The target was a bacterial phytanoyl-CoA dioxygenase. Its site comprised a largely hydrophobic stretch of β-strands bordered by loops and short helices.

Target sequence: MKPNGLGTFPVRFPSPDEPGDVGWHVDASFGTDNPDFMQWRVNVKSRGRALLMLFLFSDVGELDAPTKVRKGSHRAIARQLLPAGEDGLTLGELAADGFASTAGCEEVLATGEAGTVYLCHPFLVHSAQPHRGTRPRFMAQPALLPKGEFDPALPPSPVQIAIRRAIGMEL

Starting design, a 78-residue minibinder: MDWIIDIRIEDGRAEAYFYEDEEDDEDNDLRIRLREENGIVKVKYKFKGDEEFTKTPQEFPAEEVDKFFDLKFKINLN

Co-folded model of the target and the binder:
């Protein structure tokens, strides 16, 4: 069983140029009928997104455009989302101050050998990076959907537990 | 405690489902299981068509589950 069944298979080639997709962001997950992705939304229950996963299909070193992640930033994002309720915030609203609440977080790089899988909270602030290495980078970051909406009759997922801890309450 | 991540590939996209459930759902392309025992999280996986999860778990301290970025493991690509 092989990786070509794990979603889109983006590649990034070595380049001296700055790529257009560098920048801190959180992946939005609902309201996606709007053609303006800056109006797509995230809410504190993580509607429409179960997980952020990074699959490495090539060896990815520090110069090979690893995804850059603000470790623990999901906690500040959860707190920011809480007062917005079920409607949540748009990407534009979340990004308005450049993710200032997460600026103190440790920055880490999603490096590893081919076959490495990272399991990440869907609220993690992350960014693409330029490729200054010598080998094409192959990775996937599939869209990861929950099985339906939150069901309080079921045990909370690890994603939901992390949100509850960050906001100090049940949802 | 078992946490299950089921990944399905559909029309060039991957979907993942994240839940606590012991039911076997064979319509998944990849199933990842996280099992916590005595402060250790054990990770096993199986691809569609495999009868069993990987034999030897990959192990992490349980406190790393709450961090989410530090929880990484390896799958056999061939």
């Amino acid at each position: 069983m092989k990786p070509n069944g794990l979603g889109t298979f983006p590649v990034r080639f070595p380049s001296p140029d700055e790529p257009g997709d560098v920048g801190w962001h959180v992946d939005a997950s609902f309201g996606t009928d709007n053609p303006d992705f800056m109006q797509w939304r995230v809410n504190v229950k993580s509607r429409g997104r179960a997980l952020l996963m990074l699959f490495l299909f090539s060896d990815v070193g520090e110069l090979d455009a690893p995804t850059k992640v603000r470790k623990g930033s999901h906690r500040a994002i959860a707190r920011q989302l809480l007062p917005a309720g079920e409607d949540g915030l748009t990407l534009g609203e979340l990004a308005a101050d450049g993710f200032a609440s997460t600026a103190g977080c440790e920055e880490v790089l999603a490096t590893g050998e081919a076959g490495t899988v990272y399991l990440c909270h869907p609220f993690l602030v992350h960014s693409a990076q330029p490729h200054r290495g010598t080998r094409p980078r192959f990775m996937a970051q599939p869209a990861l959907l929950p099985k339906g909406e939150f069901d309080p009759a079921l045990p909370p997922s690890p994603v939901q537990i992390a949100i509850r801890r960050a906001i100090g309450m049940e949802l | 405690m078992d946490w299950i991540i089921d990944i399905r590939i559909e029309d060039g996209r991957a979907e993942a489902y994240f839940y606590e459930d012991e039911e076997d759902d064979e319509d998944n392309d990849l199933r990842i299981r996280l099992r916590e025992e005595n402060g250790i999280v054990k990770v096993k996986y199986k691809f569609k068509g495999d009868e069993e999860f990987t034999k030897t778990p990959q192990e992490f301290p349980a406190e790393e589950v709450d961090k989410f970025f530090d929880l990484k493991f390896k799958i056999n690509l061939n």

All structures and binding effects described here were inferred by computation, not observed in experiments.

At the outset, binder residues 71 to 75 paired through their backbone with the target strand running from Gly115 to Leu119. Each round made substitutions in the parent sequence, the best design up to that point.

Round 1 made I5L/F73I. The binder's Ile5 had rested on target Leu51 and Leu119, and its Phe73 on Val117 and Leu119. Predicted affinity rose sharply, and this became the parent sequence. Leu5 only grazed the target, while Ile73 kept the side-chain contact and backbone hydrogen bond with Val117. Binder Phe69 moved onto target His121, Pro158 and Val159, so the gain may have come from a reseating of the interface, though neither substitution was tested alone.

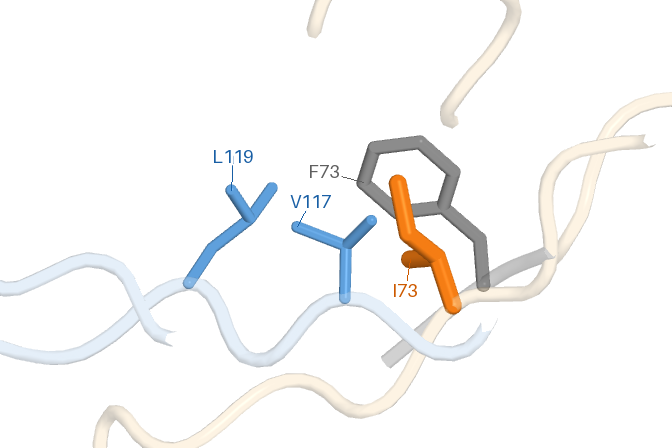
F73I beside target Val117 and Leu119, with the old side chain in gray, the new one in orange and target residues in blue. These views use one predicted model apiece and draw its polar contacts as dashes; a bond that most other predictions lack is treated as absent in the text.

Round 2 tried F68Q/L71Y. Binder Phe68 by then lay against target Lys71, and binder Leu71 both touched and hydrogen-bonded to Leu119. The modelled interface deteriorated badly, and the pair was dropped. Gln68 found no lasting partner, and Tyr71 kept only the backbone bond. Lost hydrophobic contact at either position could have been responsible.

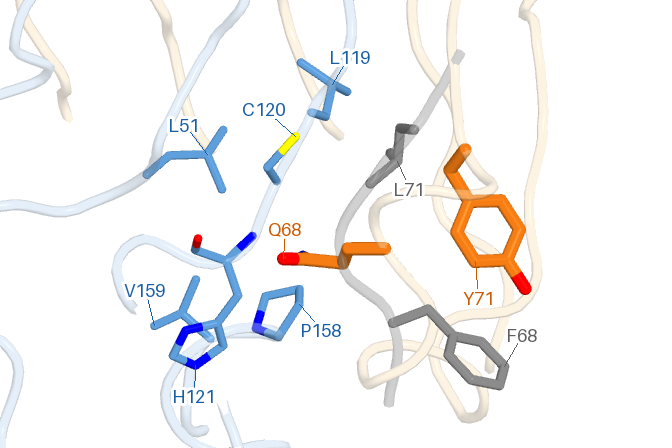
F68Q/L71Y, with the old binder laid onto the new pose, near target Leu51, Leu119, His121 and Pro158.

In round 3, F18Y/D70L replaced a phenylalanine lying on target Ala50 and Leu51 and an aspartate that brushed Lys71, Leu119, Cys120 and Leu124. The variant was superior by the score and was carried forward. Tyr18 turned to target Ser157 and Pro158, and Leu70 nestled against Val69, Tyr118, Cys120 and Leu124. That greasy patch plausibly suited leucine better than a carboxylate, although the tyrosine may have contributed too.

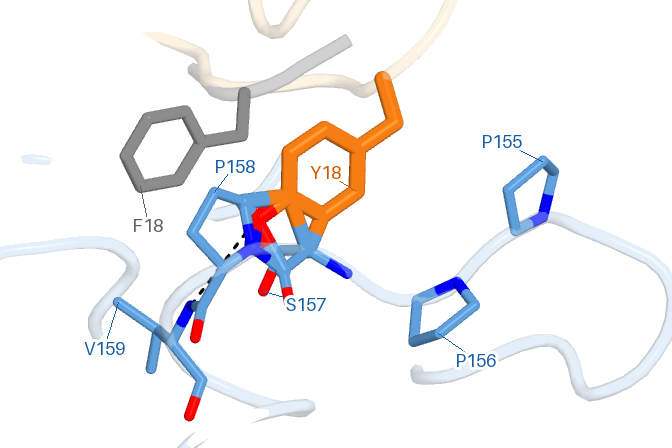
F18Y, with the old binder superposed, beside the target segment from Pro155 to Val159.

Round 4 combined L71A/K74N. Binder Leu71 had a backbone bond to target Leu119, while Lys74 formed a salt bridge with Glu113 and touched Gly115. The pair was expected to reduce affinity greatly and was not kept. Ala71 retained the bond and touched Leu119, but the short, neutral Asn74 merely skimmed the target. The lost salt bridge was a likely cause, though a cost from shrinking Leu71 could not be excluded.

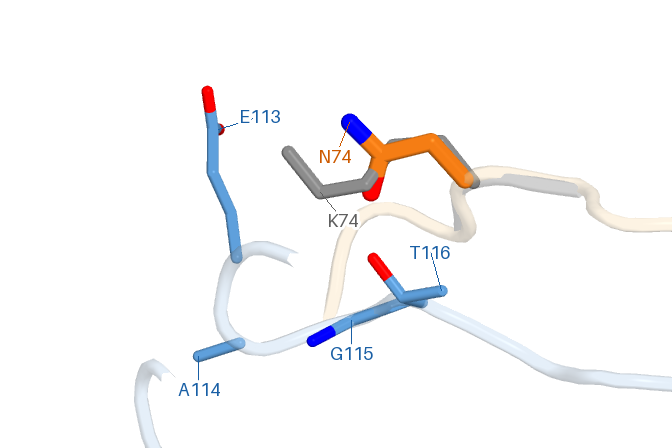
K74N next to target Glu113, Ala114, Gly115 and Thr116.

Round 5 tested E15L, at a binder glutamate in slight contact with target Leu145. Predicted affinity was essentially unchanged, so the parent sequence stood. Leu15 made no persistent contact, apparently having no surface on which to bury itself.

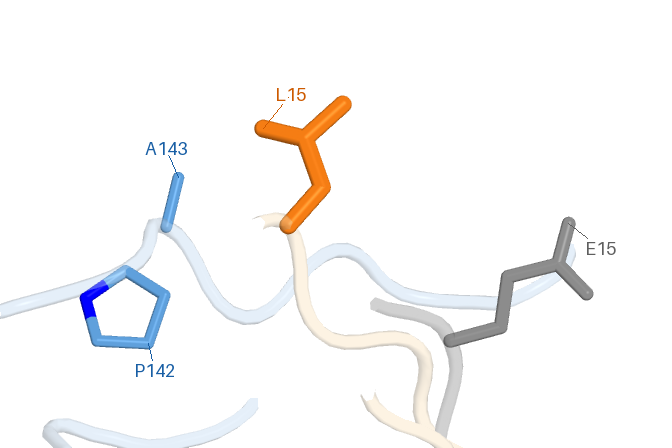
E15L, with the old binder superposed, near target Pro142 and Ala143.

Round 6 introduced K55E in a binder loop, where the lysine had no regular contact with the target. The substitution was predicted to stabilize the complex and entered the parent sequence. Glu55 also stayed clear of the target, but binder Leu5, Ile7 and Ile9 gained contacts with Pro158, Leu144 and Phe55 respectively, while some others were lost. Any effect was presumably indirect, since no contact at the position itself explained it.

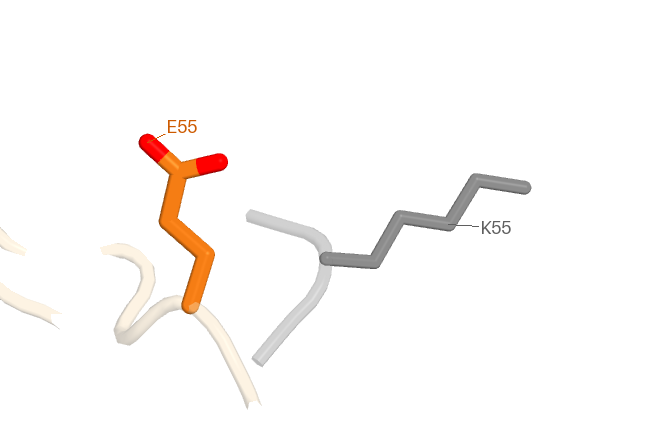
K55E, with the old binder superposed and no target residue near enough to draw.

Round 7 paired I7G/L30F. Binder Ile7 had sat on target Met53 and Leu144, and binder Leu30 on Leu6. The modelled interface came out about the same, and the parent sequence was retained. Gly7 scarcely reached Leu144, whereas Phe30 spanned target Leu6 and Phe55. The added ring may have offset the missing isoleucine.

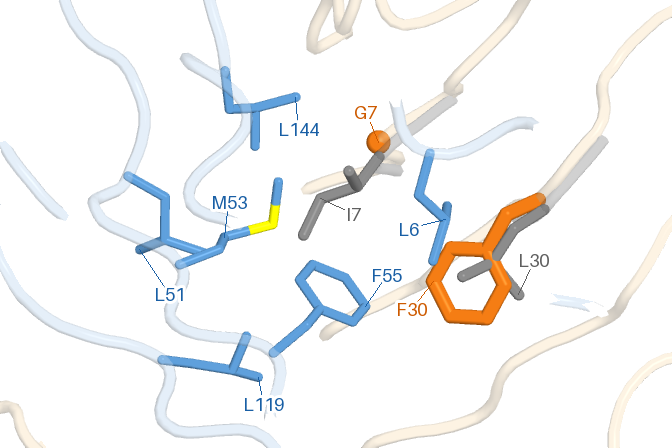
I7G/L30F among target Leu6, Met53, Phe55 and Leu144.

Round 8 changed the same contact with target Met53 and Leu144 through I7Y alone. This design was inferior by the score and was set aside. Tyr7 kept Leu144 but exchanged Met53 for Leu51, and binder Leu5, Ile9 and Ala16 lost their contacts with Leu51, Phe55 and Leu144 respectively. Given the glycine result, the position seemed to tolerate extra bulk less well than a gap.

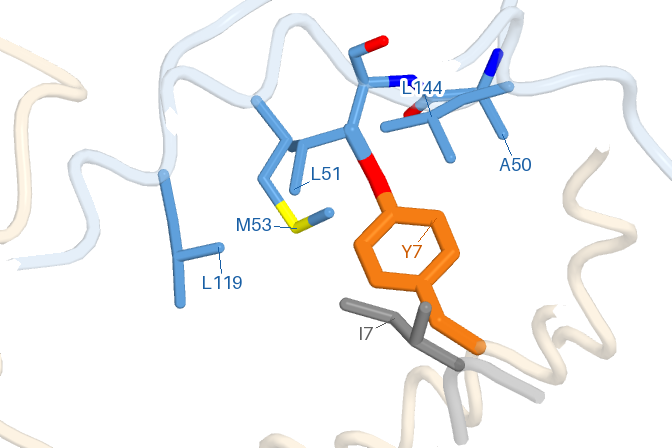
I7Y near target Leu51, Met53 and Leu144.

Round 9 made M1F at the binder's amino terminus, where the methionine lay across target Pro155 and Pro156. Predicted affinity fell steeply, and methionine stayed. Phe1 moved to target Pro158 and Ile161, while binder Trp3 lost Ile161 and Leu5 lost Pro158. The rigid ring probably competed for a surface its neighbours already covered.

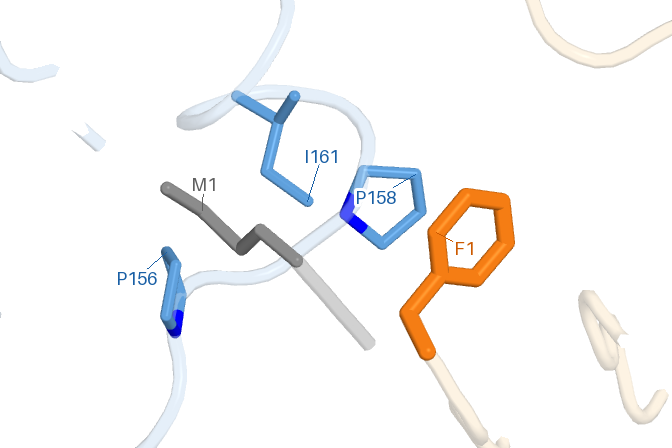
M1F, with the old binder superposed, beside target Pro156, Pro158 and Ile161.

In round 10, Y19G/F68E replaced two binder aromatics, Tyr19 on target Leu154 and Phe68 on target Lys71. The pair was predicted to destabilize the complex and was discarded. Gly19 only brushed Lys147, while Glu68 gained a salt bridge to Lys71 and a backbone bond to Gly72. These polar contacts apparently failed to make up for the lost rings, whose separate contributions remained unknown.

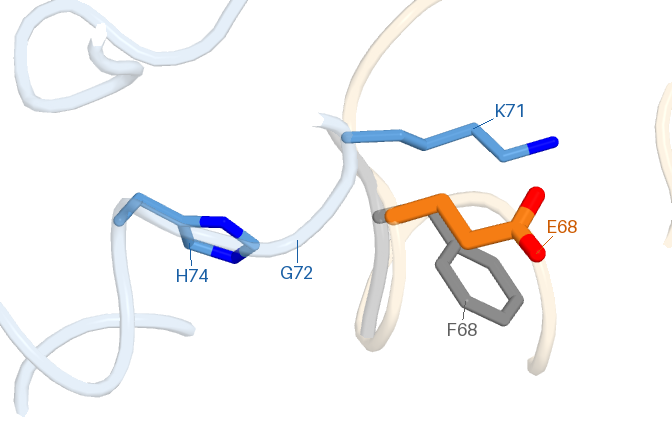
F68E beside target Lys71, Gly72 and His74.

Round 11 brought K72L/N76R. Binder Lys72 had lain along target Thr116 and Tyr118, and Asn76 had been marginally in touch with Lys2. The variant was far inferior by the score and went no further. Leu72 kept the same partners and Arg76 had no consistent one. Binder Leu5 and Ile7 lost contacts some distance away, hinting at a shifted pose, but the local contacts did not explain so large a drop.

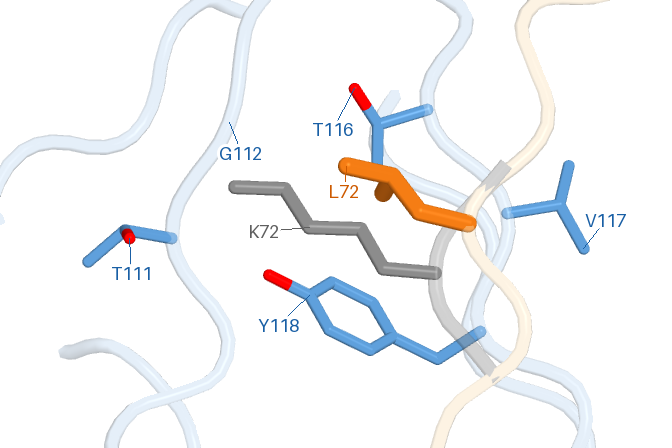
K72L near target Thr116, Val117 and Tyr118.

Round 12 tried I9V/L34M, where binder Ile9 had touched target Leu6 and Phe55, and Leu34 had touched Leu119. The modelled interface deteriorated, leaving the parent sequence in place. Val9 no longer held the target, and Met34 only grazed Leu119. Valine was probably too short, and flexible methionine may have fitted less snugly than leucine.

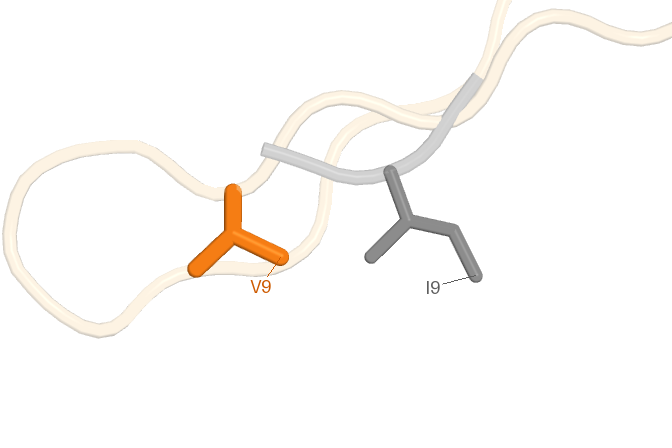
I9V, with the old binder superposed and no target residue within drawing range.

Round 13 tested F47L, at a binder ring that rested against target Lys2. This single substitution was expected to reduce affinity severely and was not adopted. Leu47 made no stable contact, and binder Asp50 lost its salt bridge to Lys2, while Leu30 and Leu34 slipped off target Leu6 and Leu119. The ring likely supported the lysine's aliphatic stem and helped seat the target's amino terminus.

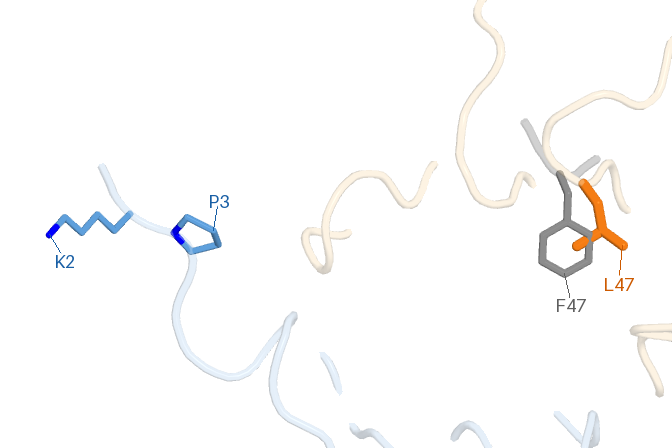
F47L beside target Lys2 and Pro3.

Round 14 made W3Y, where the binder's tryptophan covered target Pro158 and Ile161. Predicted affinity barely moved, and tryptophan was kept. Tyr3 touched the same residues, suggesting that either aromatic could serve.

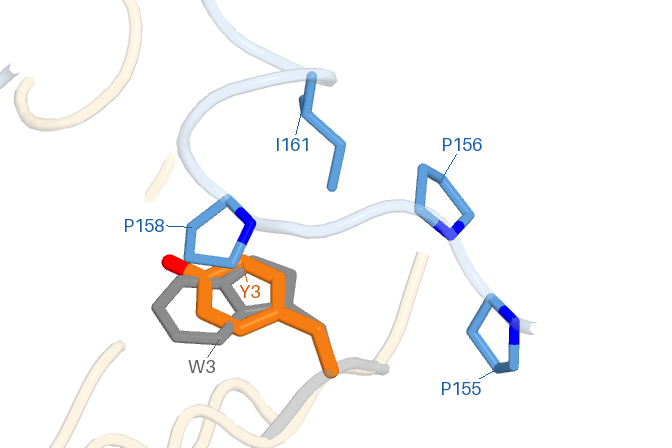
W3Y near target Pro155, Pro156, Pro158 and Ile161.

Round 15 combined M1Q/F47E, replacing the methionine on target Pro155 and Pro156 and the phenylalanine on Lys2. The pair was predicted to destabilize the complex strongly and was dropped. Neither new residue held a contact, even though glutamate might in principle have paired with the lysine. Both positions seemed to need a well-fitted nonpolar group, as their single substitutions had also suggested.

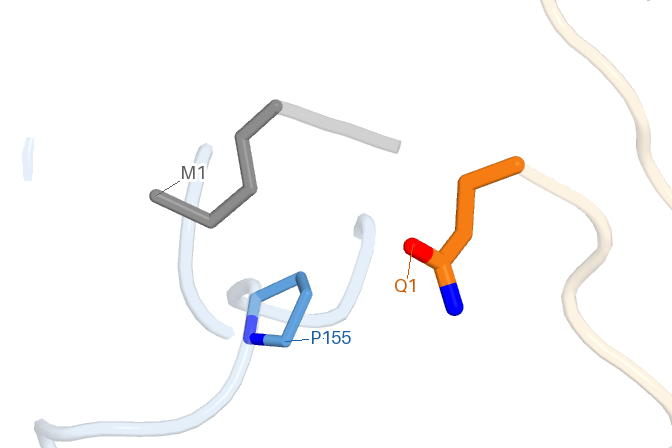
M1Q, with the old binder superposed, near target Pro155.

The best design overall was that of round 6, carrying I5L/F18Y/K55E/D70L/F73I. It was far superior to the start by the score, and its interface was modelled with confidence.

Its sequence: MDWILDIRIEDGRAEAYYYEDEEDDEDNDLRIRLREENGIVKVKYKFKGDEEFTETPQEFPAEEVDKFFLLKIKINLN

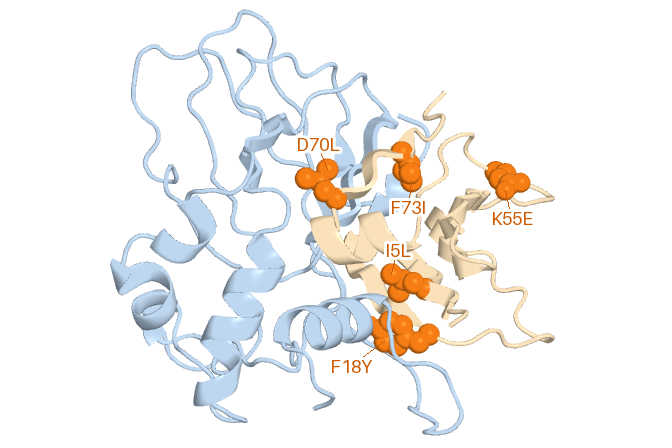
The final complex, with the target in pale blue, the binder in pale orange and side chains that differ from the start as orange spheres.

The predictions favored a binder that paired residues 71 to 75 with the target's Gly115 to Leu119 strand and flanked it with fitted hydrophobic groups. Binder Phe69 sat among target His121, Pro158 and Val159, and Leu70 on Val69 and Tyr118. Aliphatic residues at binder positions 5, 7, 9, 34 and 73 covered the sheet and its surroundings, with Tyr18 by Ser157. Results from paired substitutions also supported keeping binder Lys74 opposite Glu113, along with Tyr19, Phe68, Leu71 and Lys72.

At the edges, the clearest computed preferences were for binder Met1 against the target's prolines and Phe47 against Lys2. Position 3 accepted tryptophan or tyrosine, and glutamate was preferred to lysine at 55, away from the interface. The models argued against aromatic bulk at positions 1 and 7 and against trading nonpolar contacts for polar ones, and they gave no reward for adding a hydrophobic side chain where it reached nothing.